The starting design was a 74-residue helical minibinder directed against a mannose-6-phosphate isomerase-like protein of the cupin superfamily, from Bacillota.

Starting design: ETLEELMERYPSYGSMMIRYLEANMDYYPANPGEELANSVEEVVEGAYEVADRADPEDAERIRALAEEYEEIFG

Target: MNYYRGISSTDYGPLSFATNVEHETKRNQNFRTALWTGSNLQMTVMCIPVYGEIGIEVHHNTDHILSVKEGQGLVKIGNYVDRLDFQQHLSAGDTIFIPAGVWHNIINSGKSPLRLSSVYAPPAHPRGTVHRTKEEEREGY

Structure prediction before any mutation:
């Protein structure tokens, strides 16, 4: 077995890869699953439970794109952790662009799991990351 | 998946319910043309069910927020 990065049944990077992101996102049952990690960008797919959230976070060196594939959410964005002044409802087909250094959260406002795909540039999570729950998202891991 | 199964998988589910209630009470009064995705009855019942299973501090907060939620949207 290759000991290192790129050993994953679910992270197909950095090789050329074509897939249906809607299918990958909708079949994902984890809070976060890295789908493709390359040198310069990373895509993950996410599932947020009813009444759940991503959790307030910031990526100081990474731009972030979130696309809703199923469900409904409220995005909150701001320049300070305690002041997320921009708020918007999101539904399937919507995409939000979040620059590096900007605080954000997404809350599942719907009746069913909120399913998202996310792109990070540069990568924000280790290659092959799988977080079954929000709590498994630990700093530096 | 049942609420009990969800709360076993997500130990922070009580605090997530708190943020859900707060977010809706912040957003929807400021955006009156938009409708809540879940009925008031469903949310209030769900909040009390979560509170019955949450840590005492979260449970107290959830019940208070559910009353406020019902007052605002009911």
């Amino acid at each position: 077995m290759n000991y290192y990065r790129g050993i994953s049944s679910t992270d197909y990077g950095p090789l050329s890869f074509a897939t249906n992101v809607e299918h990958e996102t909708k079949r994902n049952q984890n809070f976060r699953t890295a789908l493709w990690t390359g040198s310069n960008l990373q895509m993950t797919v996410m599932c947020i439970p009813v009444y759940g959230e991503i959790g307030i976070e910031v990526h100081h060196n990474t731009d972030h794109i979130l696309s809703v594939k199923e469900g409904q959410g409220l995005v909150k964005i701001g320049n300070y952790v305690d002041r997320l002044d921009f708020q918007q409802h999101l539904s399937a087909g919507d995409t939000i662009f979040i620059p590096a250094g900007v605080w954000h959260n997404i809350i599942n406002s719907g009746k069913s799991p909120l399913r998202l795909s996310s792109v990070y540039a540069p990568p924000a999570h280790p290659r092959g990351t799988v977080h079954r729950t929000k709590e498994e998202e630990r700093e530096g891991y | 998946e049942t609420l009990e199964e969800l709360m076993e998988r997500y130990p922070s589910y009580g605090s997530m319910m708190i943020r859900y209630l707060e977010a809706n009470m912040d957003y929807y009064p400021a955006n009156p043309g938009e409708e809540l995705a879940n009925s008031v009855e469903e949310v209030v019942e769900g909040a009390y069910e979560v509170a019955d299973r949450a840590d005492p501090e979260d449970a107290e907060r959830i019940r208070a927020l559910a009353e406020e939620y019902e007052e605002i949207f009911g």

All structures were modelled, and every binding outcome is a prediction drawn from them rather than a measurement.

The binder's second helix formed most of the interface. Its Tyr13, Met16, Met17 and Arg19 lay along the target loop from Val50 to Glu53, while Tyr20, Ala23, Asp26 and Tyr27 reached the neighbouring strands. On the flanks, binder Pro11 and Ser12 met target Glu135, and binder Asn38 and Glu42 met target Lys111.

## Variant 1: Arg19Thr and Asp26Glu

In the second helix, Arg19 formed a salt bridge with target Glu53 but lay near the like-charged Lys134, and Asp26 hydrogen-bonded to target Gln87. After Arg19Thr and Asp26Glu, the binder was predicted to hold on about as tightly as before, so the starting design remained the working design. Thr19 hydrogen-bonded to target Glu53 and touched Ile107, while Glu26 kept the Gln87 bond and paired with target Lys76. One salt bridge may simply have replaced another.

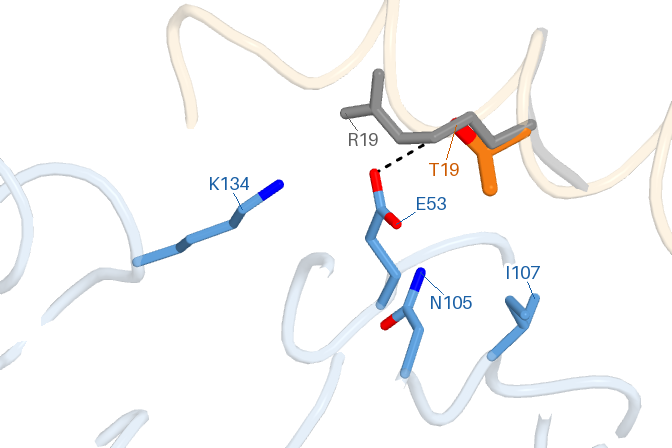
Arg19Thr, with the old side chain in gray, the new in orange, and target Glu53, Asn105, Ile107 and Lys134 in blue. Only one of the repeated predictions is pictured each time, with dashes for its possible hydrogen bonds; a bond that most other predictions lack is treated as absent in the text.

## Variant 2: Met16Arg and Ala37Ser

Met16 rested against target Gly52 and Glu53, whereas loop residue Ala37 only grazed the target around Gly110. With Met16Arg and Ala37Ser, predicted binding ended up far worse. No reliable bound arrangement emerged. Burying a charge in place of methionine may have been costly, but the changes were not separated.

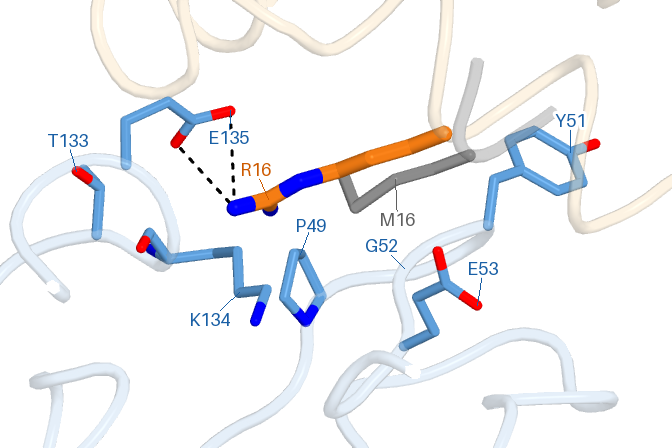
Met16Arg near target Tyr51, Gly52, Glu53 and Lys134.

## Variant 3: Tyr13Val and Tyr27Ser

Tyr13 touched target Tyr51 and hydrogen-bonded to the Val50 backbone. Tyr27 lay across target Leu74, Gln87, Gln88 and His89, bonding to the His89 backbone. Tyr13Val with Tyr27Ser greatly diminished predicted binding. The binder could not be placed with confidence, plausibly because neither short side chain could supply an aromatic surface or reach the backbone.

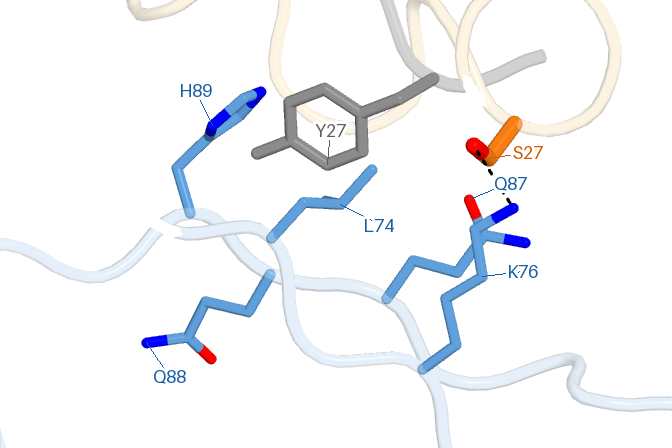
Tyr27Ser beside target Leu74, Gln87, Gln88 and His89.

## Variant 4: Ser12Lys and Tyr27Arg

Loop residue Ser12 hydrogen-bonded to target Glu135 through both backbone and side chain, and Tyr27 covered the strands around target Leu74. When introduced together, Ser12Lys and Tyr27Arg severely impaired modelled binding. The complex was too uncertain to assign contacts. Long, charged side chains probably substituted poorly for the compact hydroxyl, the flat ring or both.

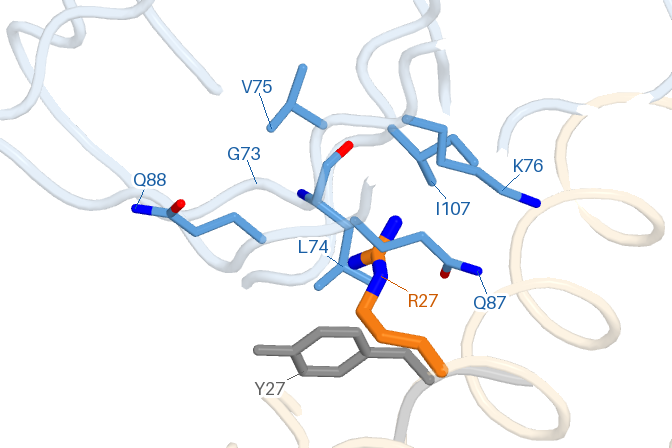
Tyr27Arg, overlaid on the earlier design's pose, near target Leu74, Lys76, Gln87 and Gln88.

## Variant 5: Arg9Tyr and Tyr27Leu

Arg9, in the first helix, brushed target Arg132, Thr133 and Glu135, while Tyr27 bonded to the backbone of target His89. Introducing Arg9Tyr and Tyr27Leu sharply lowered predicted binding, again leaving no dependable pose. Every variant lacking Tyr27 fared badly, suggesting that its ring and hydroxyl mattered, although each carried a second change.

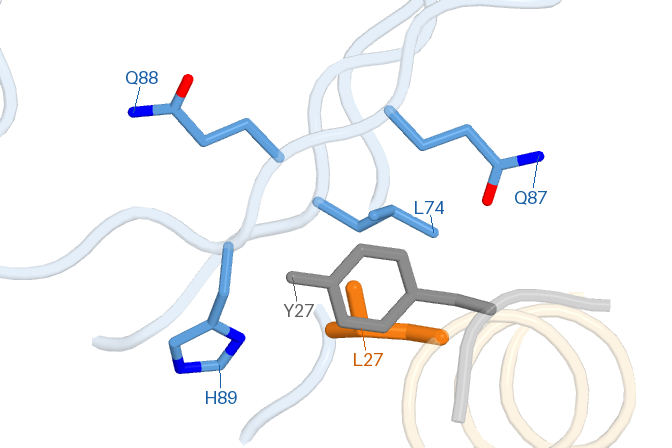
Tyr27Leu with target Leu74, Gln87, Gln88 and His89.

## Variant 6: Pro11Gly and Asn38His

In the binder's loops, Pro11 leaned on target Glu135, and Asn38 bonded to the backbone of target Gly110 and touched Lys111. With Pro11Gly and Asn38His, binding was expected to fall far below that of the working design. No trustworthy pose was found. Glycine may have loosened one loop, or histidine may have fitted the other poorly.

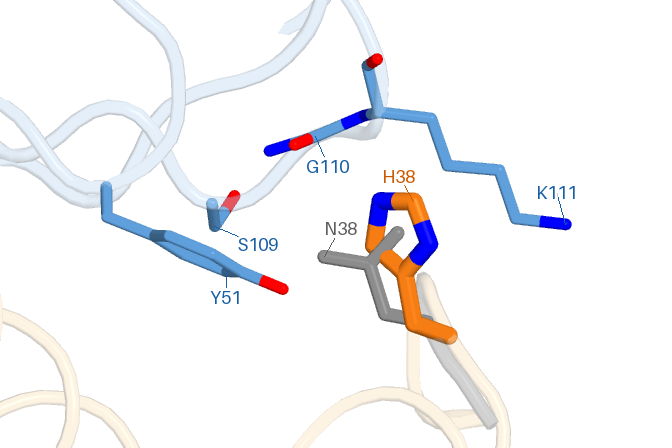
Asn38His, overlaid on the earlier design's pose, near target Tyr51, Ser109, Gly110 and Lys111.

## Variant 7: Asn24Val

Asn24, in the second helix, made only glancing contact with target Leu74. After Asn24Val, the binder was predicted to grip the target more tightly, and this became the working design. Val24 still only skimmed Leu74, but binder Leu3 now met target Tyr51. Local contacts did not explain the gain, though a nonpolar residue here may have settled the helices differently.

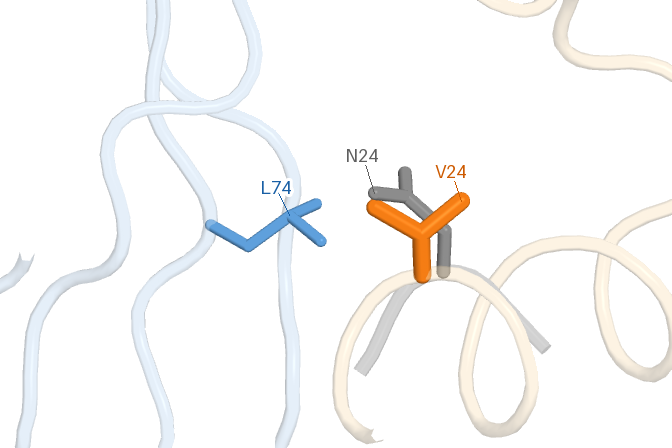
Asn24Val next to target Leu74.

## Variant 8: Met17Gln

Met17, in the second helix, lay against target Tyr51. With Met17Gln, modelled binding ended up far worse. Gln17 scarcely reached that ring, binder Leu3 lost it, and binder Tyr13 no longer packed against target Pro49 and Val50. A polar amide apparently disrupted the hydrophobic cluster around this loop.

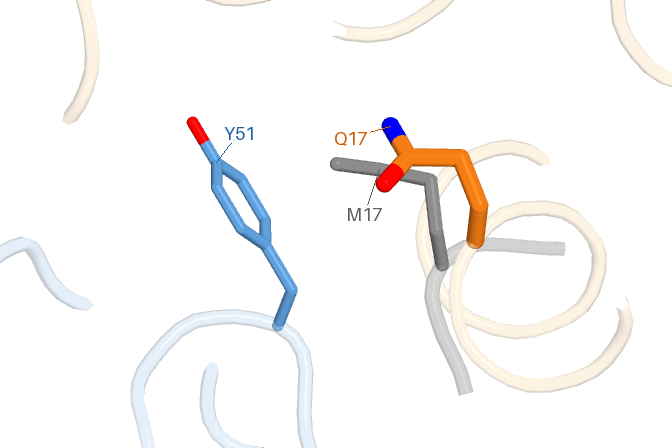
Met17Gln next to target Tyr51.

## Variant 9: Met17Ile and Tyr20Phe

Met17 and Tyr20 both touched target Tyr51, and Tyr20 also spanned target Ile107, Asn108 and Ser109. Met17Ile with Tyr20Phe diminished predicted binding. Both new residues retained Tyr51, but Phe20 lost Asn108. Either the missing hydroxyl or the stiffer, branched isoleucine could have been responsible.

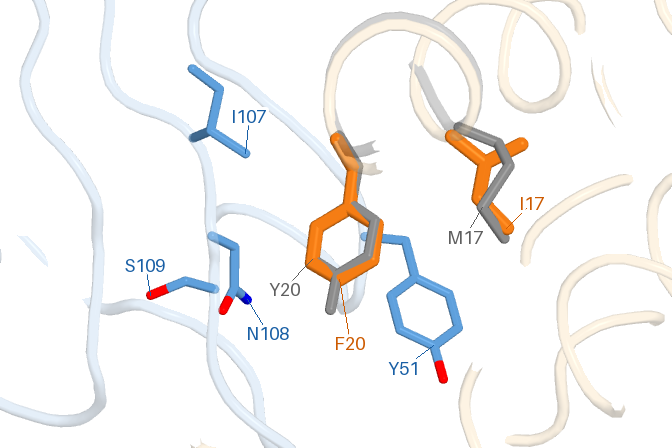
Tyr20Phe and Met17Ile with target Tyr51, Ile107, Asn108 and Ser109.

## Variant 10: Arg19Thr and Asp26Glu with Val24

In the working design, Arg19 now touched target Glu53 without a salt bridge, and Asp26 still bonded to target Gln87. When introduced into this background, Arg19Thr and Asp26Glu improved predicted binding and were carried forward. Thr19 hydrogen-bonded to Glu53, Glu26 added a salt bridge to target Lys76, and binder Ser12 gained packing against target Glu135. Unlike in Variant 1, there was no arginine salt bridge to give up, which may explain the difference.

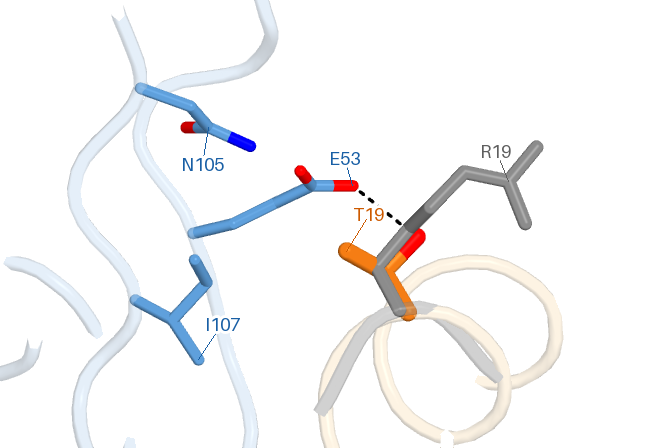
Arg19Thr with target Glu53, Asn105 and Ile107.

## Variant 11: Tyr13Trp

Tyr13 nestled against target Pro49, Val50 and Tyr51, bonding to the Val50 backbone. Introducing Tyr13Trp lowered computed binding steeply. Trp13 kept only Pro49, and hydrogen bonds to target Glu53 and His89 also disappeared, despite new packing by binder Glu26 and Ala37. The larger ring, lacking a hydroxyl, probably displaced the helix.

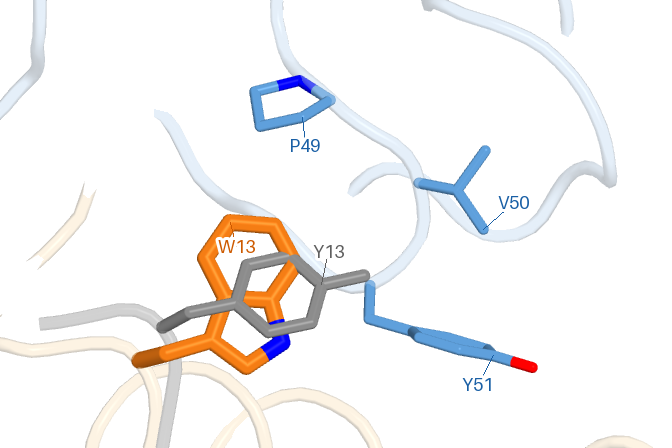
Tyr13Trp beside target Pro49, Val50 and Tyr51.

## Variant 12: Leu3Trp and Thr19Asn

Leu3, in the first helix, touched target Tyr51, and Thr19 bonded to target Glu53. With Leu3Trp and Thr19Asn, binding was expected to decrease relative to the working design. Both replacements kept those contacts, but binder Tyr28 lost its packing against target Leu74. The contacts left the cause unclear.

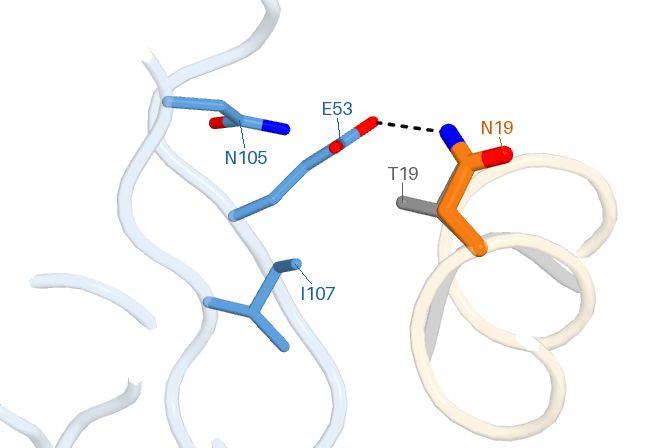
Thr19Asn with target Glu53, Asn105 and Ile107.

## Variant 13: Val40Thr and Gly46Ala

Neither Val40 nor Gly46, both in the third helix, contacted the target consistently. After Val40Thr and Gly46Ala, the binder was predicted to hold on more tightly, and both changes were kept. Ala46 reached target Tyr51, Thr40 made no lasting contact, and binder Tyr20 lost target Ser109. The added methyl may have filled a gap and steadied the helix, although it was not tested alone.

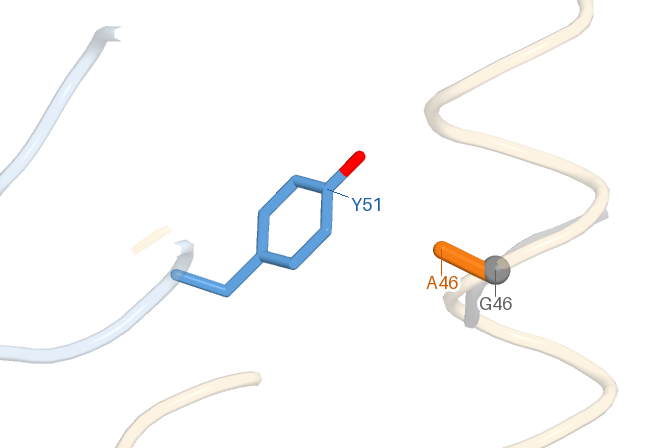
Gly46Ala next to target Tyr51.

## Variant 14: Ala46Leu

Ala46 sat against target Tyr51. With Ala46Leu, predicted binding ended up far worse. Leu46 and binder Asn38 touched Tyr51, but binder Leu3 lost it, and binder Arg9 lost its hydrogen bonds to the backbone of target Gln29 and Arg132. The extra bulk seemed to push the first helix away.

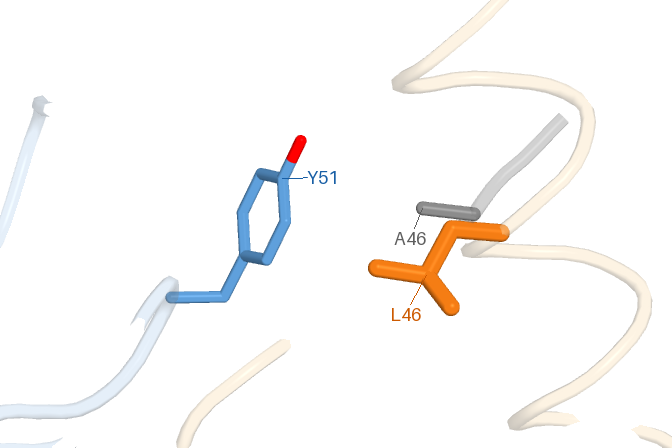
Ala46Leu next to target Tyr51.

## Variant 15: Tyr10Phe and Ala46Ile

Loop residue Tyr10 lay on target Pro49, Thr133 and Lys134, and Ala46 on target Tyr51. Tyr10Phe with Ala46Ile diminished modelled binding. Phe10 exchanged target Lys134 for Phe31, and Ile46 retained Tyr51. However, binder Leu3, Arg9 and Glu42 lost their interactions with target Tyr51, Arg132 and Lys111, respectively. The resemblance to Ala46Leu suggested crowding, though Phe10 may have contributed.

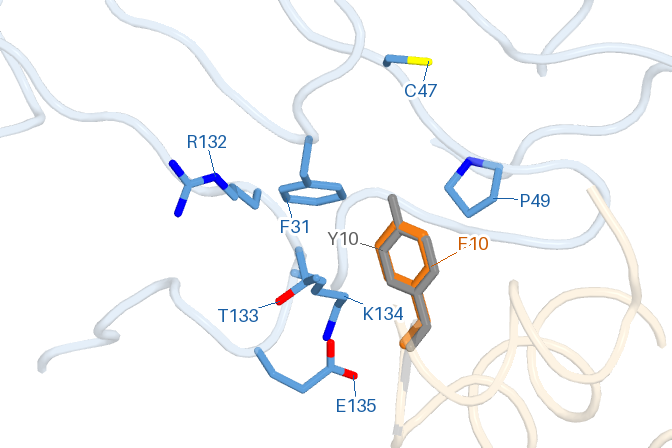
Tyr10Phe among target Phe31, Pro49, Thr133 and Lys134.

## Variant 16: Glu45Ser and Ile72Val

Glu45 in the third helix and Ile72 in the fourth had no persistent target contacts. When introduced, Glu45Ser and Ile72Val had little effect on predicted binding and were not kept. Neither new residue engaged the target, which probably explained the result, although binder Tyr27 lost its packing against target His89.

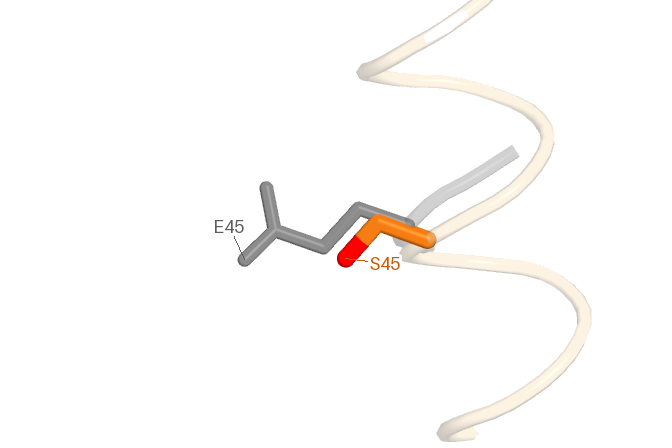
Glu45Ser, with no target residue near enough to be drawn.

## The final design

Variant 13 was the best design overall. It carried Arg19Thr, Asn24Val, Asp26Glu, Val40Thr and Gly46Ala, had a confidently modelled interface, and was predicted to bind far better than the starting design.

Final design: ETLEELMERYPSYGSMMITYLEAVMEYYPANPGEELANSTEEVVEAAYEVADRADPEDAERIRALAEEYEEIFG

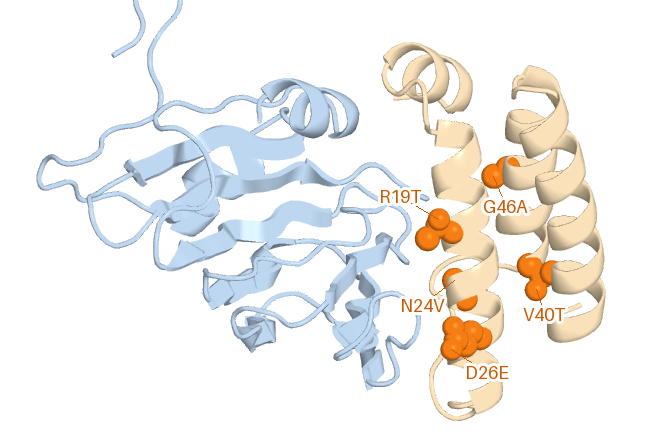
The final complex, with the target in pale blue, the binder in pale orange and the side chains that differ from the start as orange spheres.

## What this target wants from a binder

The predictions favored a close-fitting, largely nonpolar surround for target Tyr51, built from binder Leu3, Met17, Tyr20 and a small Ala46, with Met16 alongside. They also favored tyrosines at binder positions 13 and 27, where the rings packed against the target and hydrogen bonds reached the backbone of its Val50 and His89. Valine was preferred to asparagine at binder position 24. With it in place, Thr19 and Glu26 together suited target Glu53, Lys76 and Gln87. Binder Arg9 through Ser12, Asn38 and Glu42 held the flanks.

The clearest changes to avoid in the binder were a polar glutamine at 17, tryptophan at 13 and a bulky side chain at 46. Paired changes also argued, less directly, against replacing Tyr27, placing a positive charge at 16 or altering the contacting loops.